# Reshaping a minibinder against a histidine kinase domain

The starting design was an 89-residue minibinder that laid a helix, a strand and a loop against the helical surface of its target, a Chloroflexota protein containing a signal transduction histidine kinase dimerisation/phosphoacceptor domain.

Target sequence: MTDKLMRCATHILDSASNLLHNADDAILTPPQLKSICALHDVAERLMQECEQLQADPLPDAILRVEHRLRNTLTSLRGYSKFLASERMGPLSREQHLDLLRIEDGITDFIIALDKEMVKAAPGATAVA

Starting binder: VAEEMFELFHRFMKKIVEIANDRGASLDWEEAPSDEDAPRFKVIVTDPDGRTTTLDVEISPDPDGGSGSARLRVVDDNGNELPTEPFTN

The predicted pose of the binder on its target:
């Protein structure tokens, strides 16, 4: 049941793609463009990881990849915050909105991931 | 200098994620108070056993390294500065 994770990953990737589209409408410094491209690459990696998880038939697949998913999300947050700091130059209001959408998507992904981990954890159901 | 600071950040992020994935560890991120020209952040590493280590990371312009140079500093929980070569390759 990884459909929610896939939807969150798609939302994040769509927002990163929009960030790249808004870059086409503005003159960016080389480090801004490189940073946006890096963010987009990590969003694609998150999508790929979700696709691999969805294709795995084993019921404990999520346990094996949880740390990788969380680390990809942490990477996304890092690039997003580095861009939002404007140390590489100012961003437009629409670019800041795209970054906020990415942060919201990360939060939603973590919530969905935590729910999947509760389902998969050996001791989690003992408390319910 | 912005280019070099991003490059160090990029290489650090790639390497720390690689290390964490190899160890089965989880990363979390906190932005720390920083000077205008020297971003600082904390990386919280949680091992599979639940043990945590916090790395204090600063990326700054390097006045000794010439025009446009930047440097990376990583300090662990004990105040020990870690070698940076693994993160800058």
């Amino acid at each position: 049941m990884t459909d929610k994770l896939m939807r969150c990953a798609t939302h994040i990737l769509d927002s990163a793609s929009n960030l790249l589209h808004n870059a086409d409408d503005a003159i960016l410094t080389p480090p801004q463009l490189k940073s946006i491209c890096a963010l987009h690459d990590v969003a694609e990696r998150l999508m790929q990881e979700c696709e691999q998880l969805q294709a795995d038939p084993l019921p404990d697949a999520i346990l094996r990849v949880e740390h990788r998913l969380r680390n990809t999300l942490t990477s996304l947050r890092g690039y997003s915050k580095f861009l939002a700091s404007e140390r590489m130059g100012p961003l437009s209001r629409e670019q800041h909105l795209d970054l906020l959408r990415i942060e919201d998507g990360i939060t939603d992904f973590i919530i969905a991931l935590d729910k999947e981990m509760v389902k998969a954890a050996p001791g989690a159901t003992a408390v319910a | 200098v912005a280019e070099e600071m991003f490059e160090l950040f990029h290489r650090f992020m790639k390497k720390i994620v690689e290390i964490a994935n190899d160890r089965g560890a989880s990363l979390d991120w906190e932005e720390a108070p920083s000077d205008e020209d020297a971003p600082r952040f904390k990386v919280i590493v949680t091992d599979p056993d639940g043990r945590t280590t916090t790395l204090d990371v600063e990326i700054s312009p390097d006045p000794d390294g010439g025009s446009g140079s930047a440097r990376l500093r990583v300090v662990d929980d004990n105040g020990n500065e870690l070698p940076t070569e693994p993160f800058t390759n």

Every structure here was predicted, and every verdict on binding was computed from those structures rather than measured.

The binder's first helix set F6, F9 and M13 against a patch around target Y79 and F82. Its first strand ran past target N71 and T74, and the following loop hydrogen-bonded to target R87. Each variant was made by swapping binder residues in the best design so far and was compared with that design.

## 1. L27->M

L27, on the first strand, rested against target N71 and T74 and hydrogen-bonded to both through its backbone. Methionine left the prediction about level and was not kept. It preserved all these contacts, suggesting that either flexible hydrophobic side chain fitted.

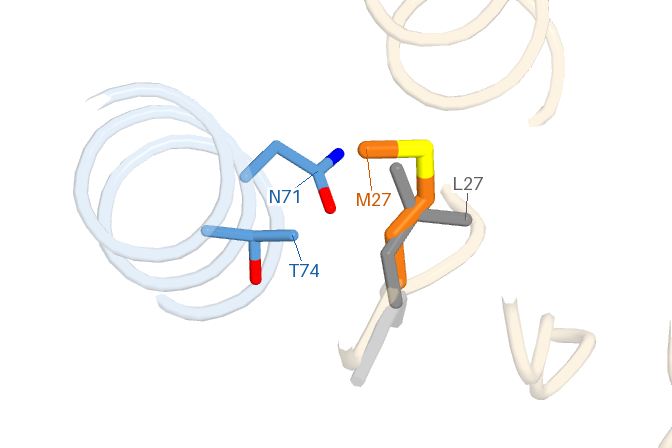
L27->M beside target N71 and T74, with the old side chain gray, the new one orange and target residues blue. In every panel, a dashed line is a polar contact in that particular model; a bond that most other predictions lack is treated as absent in the text.

## 2. N21->Y

On the first helix, N21 leaned against target R68 and hydrogen-bonded to target N71. The tyrosine variant underperformed in silico. It still touched R68 but lost the bond to N71, and binder D28 and S34 lost polar contacts too. A bulky ring probably could not reproduce the short amide's geometry.

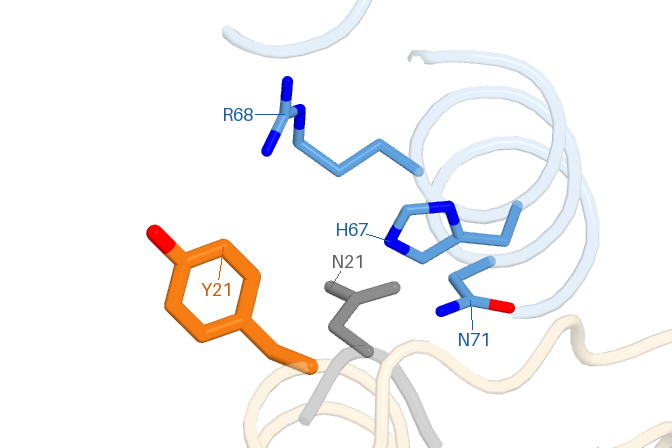
N21->Y with target H67, R68 and N71.

## 3. F9->Y

The helical F9 lay against target G78, Y79 and F82. Adding a hydroxyl made no appreciable computed difference. Tyrosine kept the packing and hydrogen-bonded to the backbone of G78 and Y79, while binder D28 lost its salt bridge with target R77. New hydrogen bonds need not pay, since burying a polar group costs it its water.

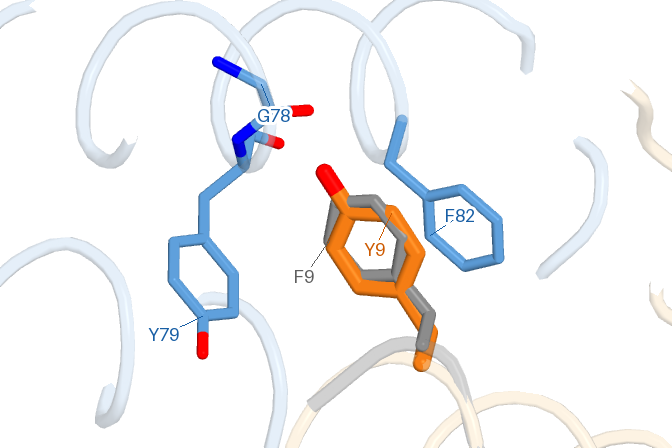
F9->Y among target G78, Y79 and F82.

## 4. G24->N

G24, in the loop after the first helix, only grazed target H67. With asparagine, the calculation came out about even. The amide touched and hydrogen-bonded to H67, but binder S34 lost its bond to target R87, and the swap was left behind.

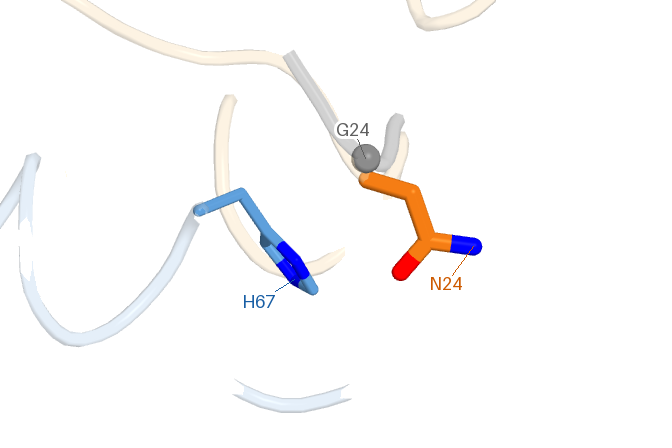
G24->N next to target H67.

## 5. L27->P

Proline replaced the strand leucine whose side chain and backbone engaged target N71 and T74. The result was a predicted loss. P27 held only T74, and binder A25 also lost its backbone bond to N71, despite some new contacts elsewhere. Unlike leucine and methionine, proline has no backbone NH, which likely disrupted this hydrogen-bonded edge.

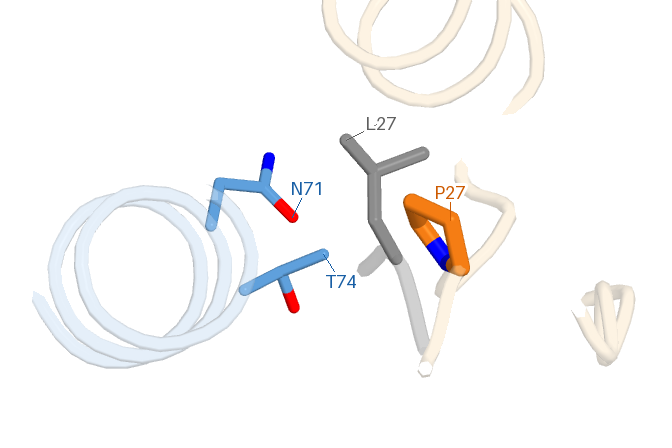
L27->P beside target N71 and T74.

## 6. V17->L, S34->T and E36->L

The helical V17 skimmed target N71 and S75. In the loop, S34 hydrogen-bonded to target R87, as did the backbone of E36. Together the swaps were neutral in silico. L17 settled against N71 and S75, T34 had no lasting contact, and L36 kept the backbone bond, which needs no particular side chain. Gains and losses may have cancelled.

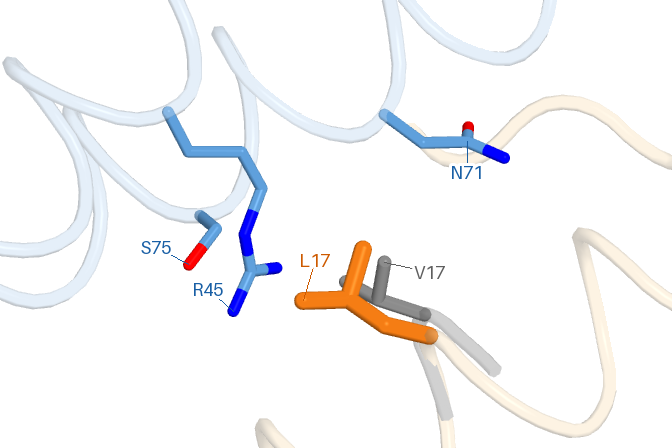
V17->L with target R45, N71 and S75.

## 7. E3->R

Near the start of the helix, E3 rested against target P31. Reversing its charge left the prediction essentially unchanged. Arginine made the same contact, so charge appeared to matter little here.

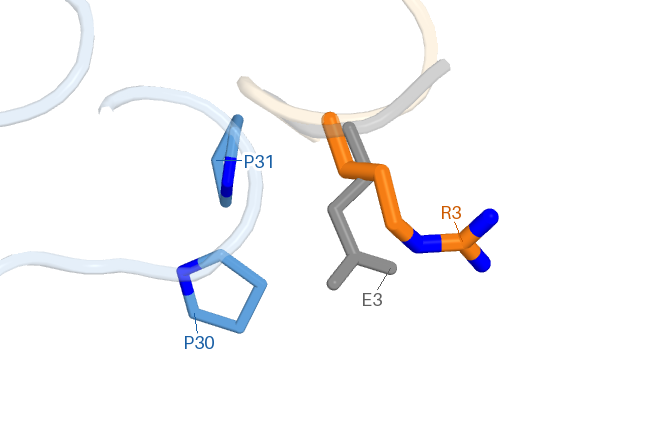
E3->R near target P30 and P31.

## 8. E31->D

The binder's loop residue E31 only brushed target K81. Shortening it to aspartate was favored by the calculation, and this variant became the best design so far. D31 itself had no lasting target contact. However, binder P33 now met K81, W29 bonded to the backbone of target T74, and the D37 backbone bonded to target R87, although S34 lost a bond there. The benefit plausibly came indirectly, from a resettled loop.

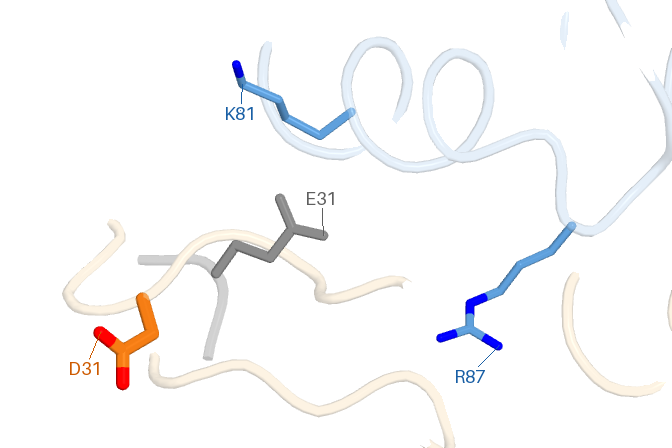
E31->D with target K81 and R87.

## 9. F6->S, S26->M and D28->N

The helical F6 spanned target K34, S35, Y79, F82 and M88. On the strand, S26 lightly touched target H67, R70 and N71, and D28 now only skimmed target T74 and R77. The combination was disfavored by the calculation. S6 touched target P31 and hydrogen-bonded to S35 but gave up the aromatic packing. M26 reached H67, and N28 remained marginal. Losing the ring was the likeliest cause, though this variant could not isolate it.

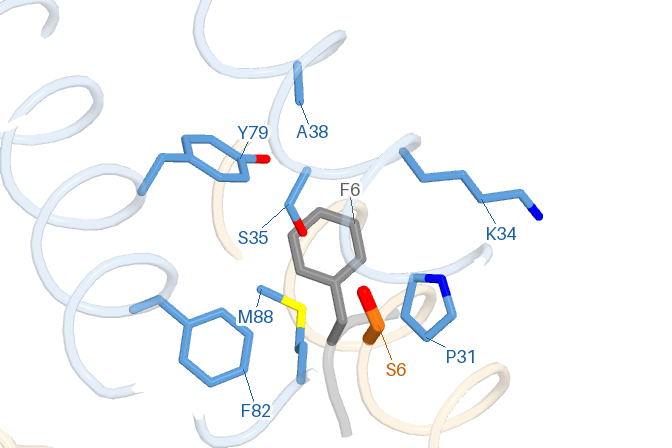
F6->S amid target P31, K34, S35, Y79, F82 and M88.

## 10. S34->P

Proline went in at the binder's loop residue S34, which at this stage bonded to target R87 through its backbone. The computed outcome hardly moved. P34 made no lasting contact and binder P33 left target K81, so both contacts seemed dispensable.

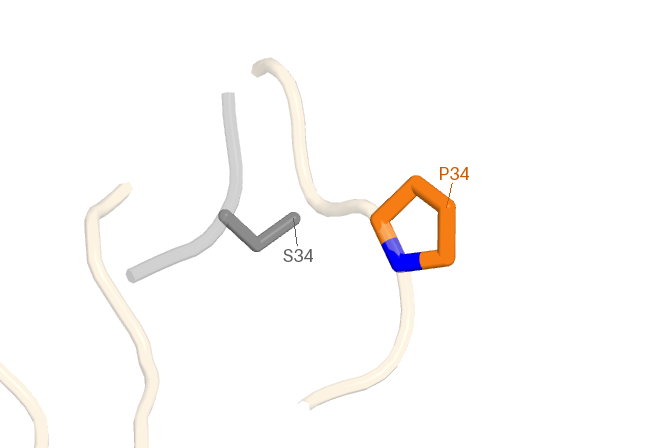
S34->P, with the old binder laid onto the new pose and no target residue close enough to draw.

## 11. F6->G

This swap removed the side chain of F6, which reached from target K34 and S35 across to Y79, F82 and M88. The variant underperformed in silico. Glycine only grazed F82 and M88, and binder H10 stopped packing against Y79. This lone swap pointed to the value of filling that space, although glycine may also have loosened the helix.

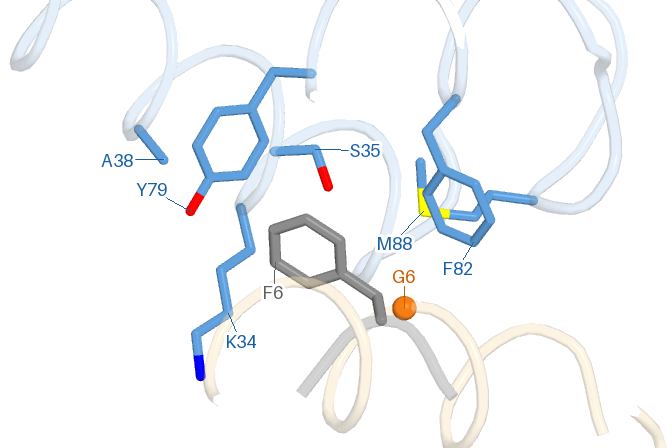
F6->G facing target K34, S35, Y79, F82 and M88.

## 12. F6->V, V17->M and D35->E

F6 filled the patch around target Y79 and F82, V17 skimmed target N71 and S75, and the backbone of loop residue D35 bonded to target R87. Changing all three brought a large predicted loss. V6 touched target P31, K34 and M88 but neither aromatic ring. M17 reached target N71, T72 and S75, and E35 kept its backbone bond. Valine was probably too small, like serine and glycine, but the other swaps may have deepened the loss.

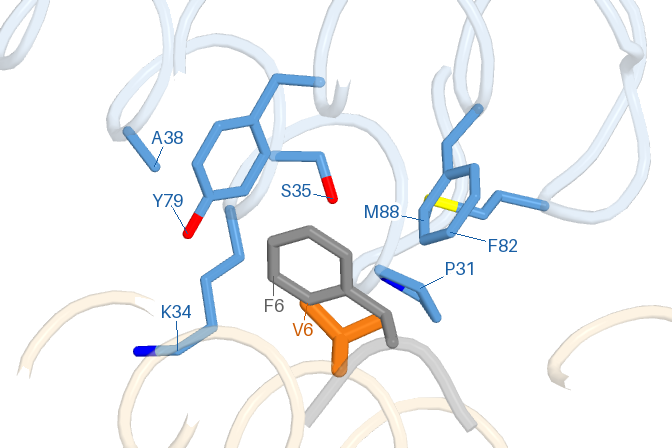
F6->V amid target P31, K34, Y79, F82 and M88.

## 13. D28->E

On the strand, D28 made only glancing contact with target T74 and R77. Glutamate performed about equally in silico. The longer acid merely brushed T74 and formed no salt bridge with R77, so its reach apparently added nothing.

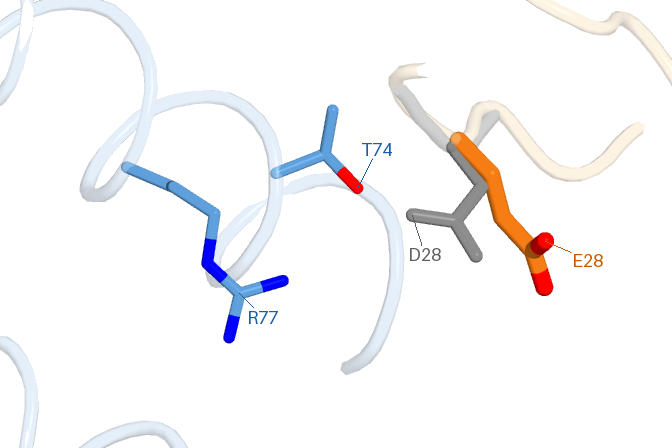
D28->E near target T74 and R77.

## 14. A20->V

A20, late in the helix, lay just within reach of target H67 and N71. Valine was disfavored by the calculation. It pressed against N71, while binder L27 lost its packing there and the D37 backbone lost its bond to target R87. The branched side chain may have crowded a closely fitted spot.

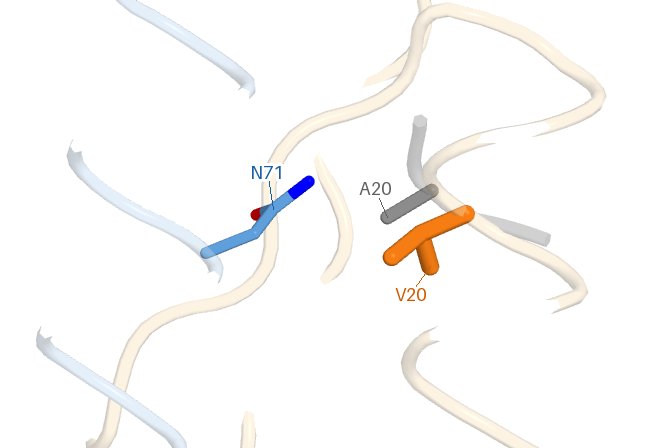
A20->V beside target N71.

## 15. P39->V

On the second strand, P39 now rested against target R87 alone. Valine gave a predicted gain and joined D31 in the best design so far. V39 touched both F82 and R87 of the target. Binder W29 shifted from target T74 to K81, and D31 formed a salt bridge with that lysine. Valine suits strands, and replacing the rigid proline may have let this region fit more closely.

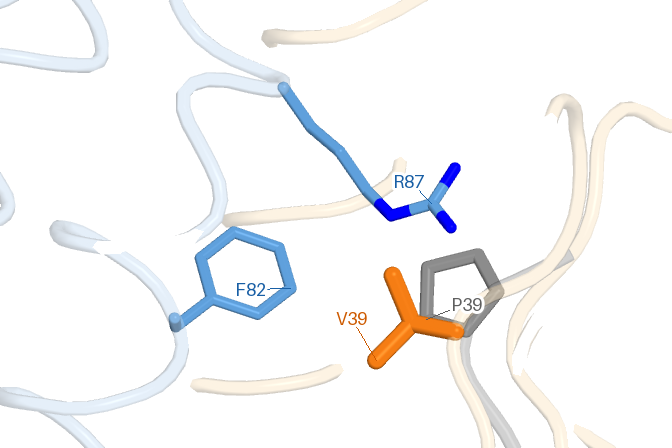
P39->V with target F82 and R87.

## 16. D37->S

The loop residue D37 now only grazed target R87. Serine produced neither a predicted gain nor a loss. Its contact was just as faint, suggesting that the negative charge had contributed little despite the nearby arginine.

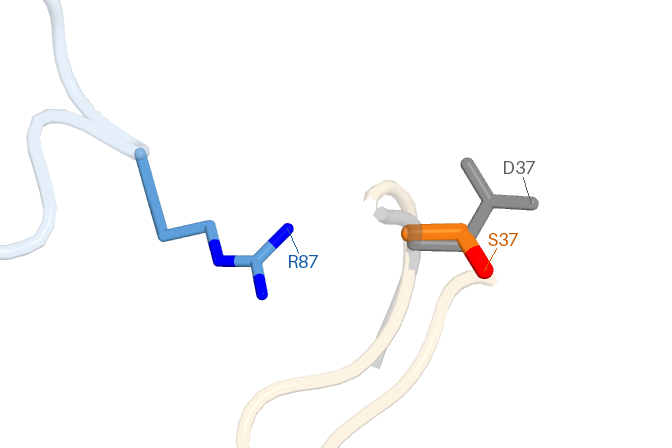
D37->S near target R87.

## 17. G24->E

Glutamate replaced the loop glycine that skimmed target H67. The calculation showed no real preference. E24 lay against H67, but as with asparagine, extra contact at this rim seemed to count for little.

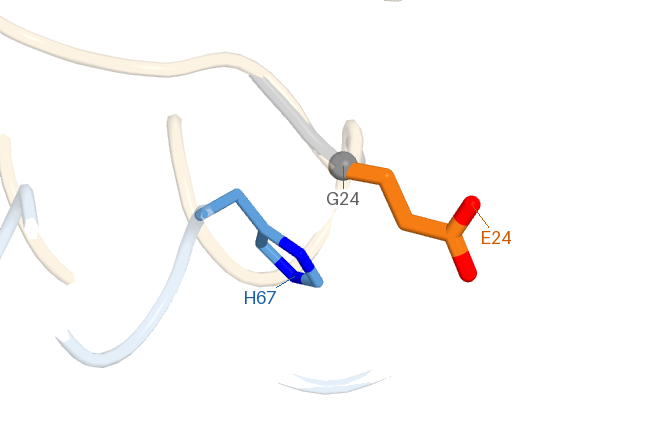
G24->E next to target H67.

## 18. D28->R, V39->H and S67->P

D28 brushed target T74 and R77, V39 lay against target F82 and R87, and the binder's loop residue S67 had no lasting contact. This variant outperformed the best design so far in silico, and all three swaps were kept. H39 retained the packing and added a hydrogen bond to R87, R28 only grazed T74, and P67 stayed out of contact. Histidine offered the most visible explanation, but its contribution was not isolated.

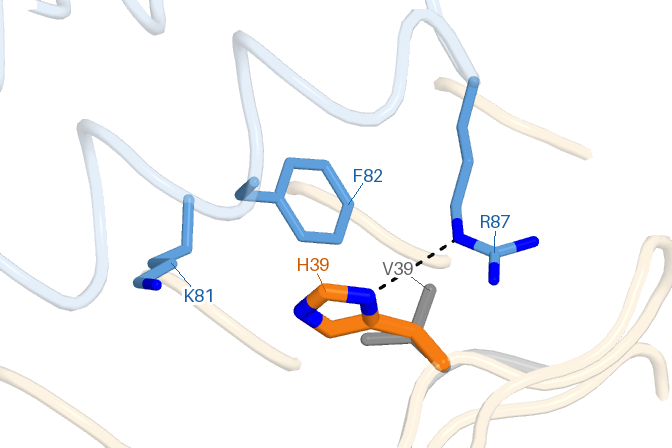
V39->H with target K81, F82 and R87.

## What this target wants from a binder

The overall best design carried D28->R, E31->D, P39->H and S67->P. It was favored over the start by a large computed margin, with a confidently predicted interface.

Final binder: VAEEMFELFHRFMKKIVEIANDRGASLRWEDAPSDEDAHRFKVIVTDPDGRTTTLDVEISPDPDGGPGSARLRVVDDNGNELPTEPFTN

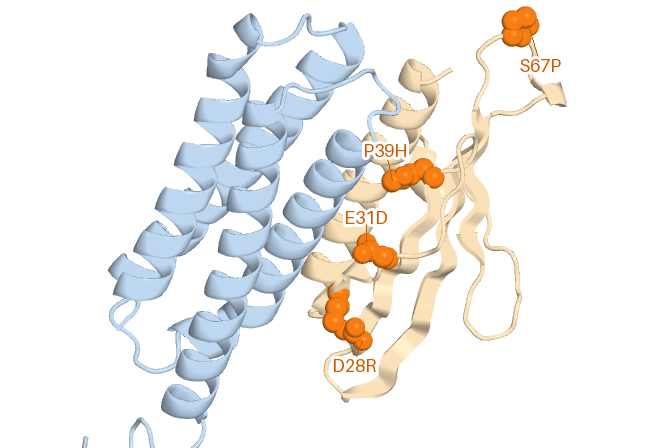
The final complex, with the target pale blue, the binder pale orange and side chains that differ from the start as orange spheres.

The predictions favored a large aromatic side chain at binder position 6, covering target Y79, F82 and M88, with phenylalanine or tyrosine beside it at 9. Binder H10, M13 and W29 extended this surface and E7 paired with target K34, though none of them was varied.

Around target N71 and T74, the models preferred alanine at binder position 20, hydrogen-bonding asparagine at 21, and leucine or methionine at 27 with its backbone available for bonding. Toward target K81, F82 and R87, they favored aspartate at 31 and valine over proline at 39, while the best combination had a histidine there that could both pack and hydrogen-bond. The loop between them held R87 through its backbone and tolerated several side-chain changes.

The calculations argued against shrinking binder position 6, adding bulk at 20 or 21, and placing proline at 27. Swaps at positions 3, 24 and 37 brought no predicted benefit, even when they added a contact.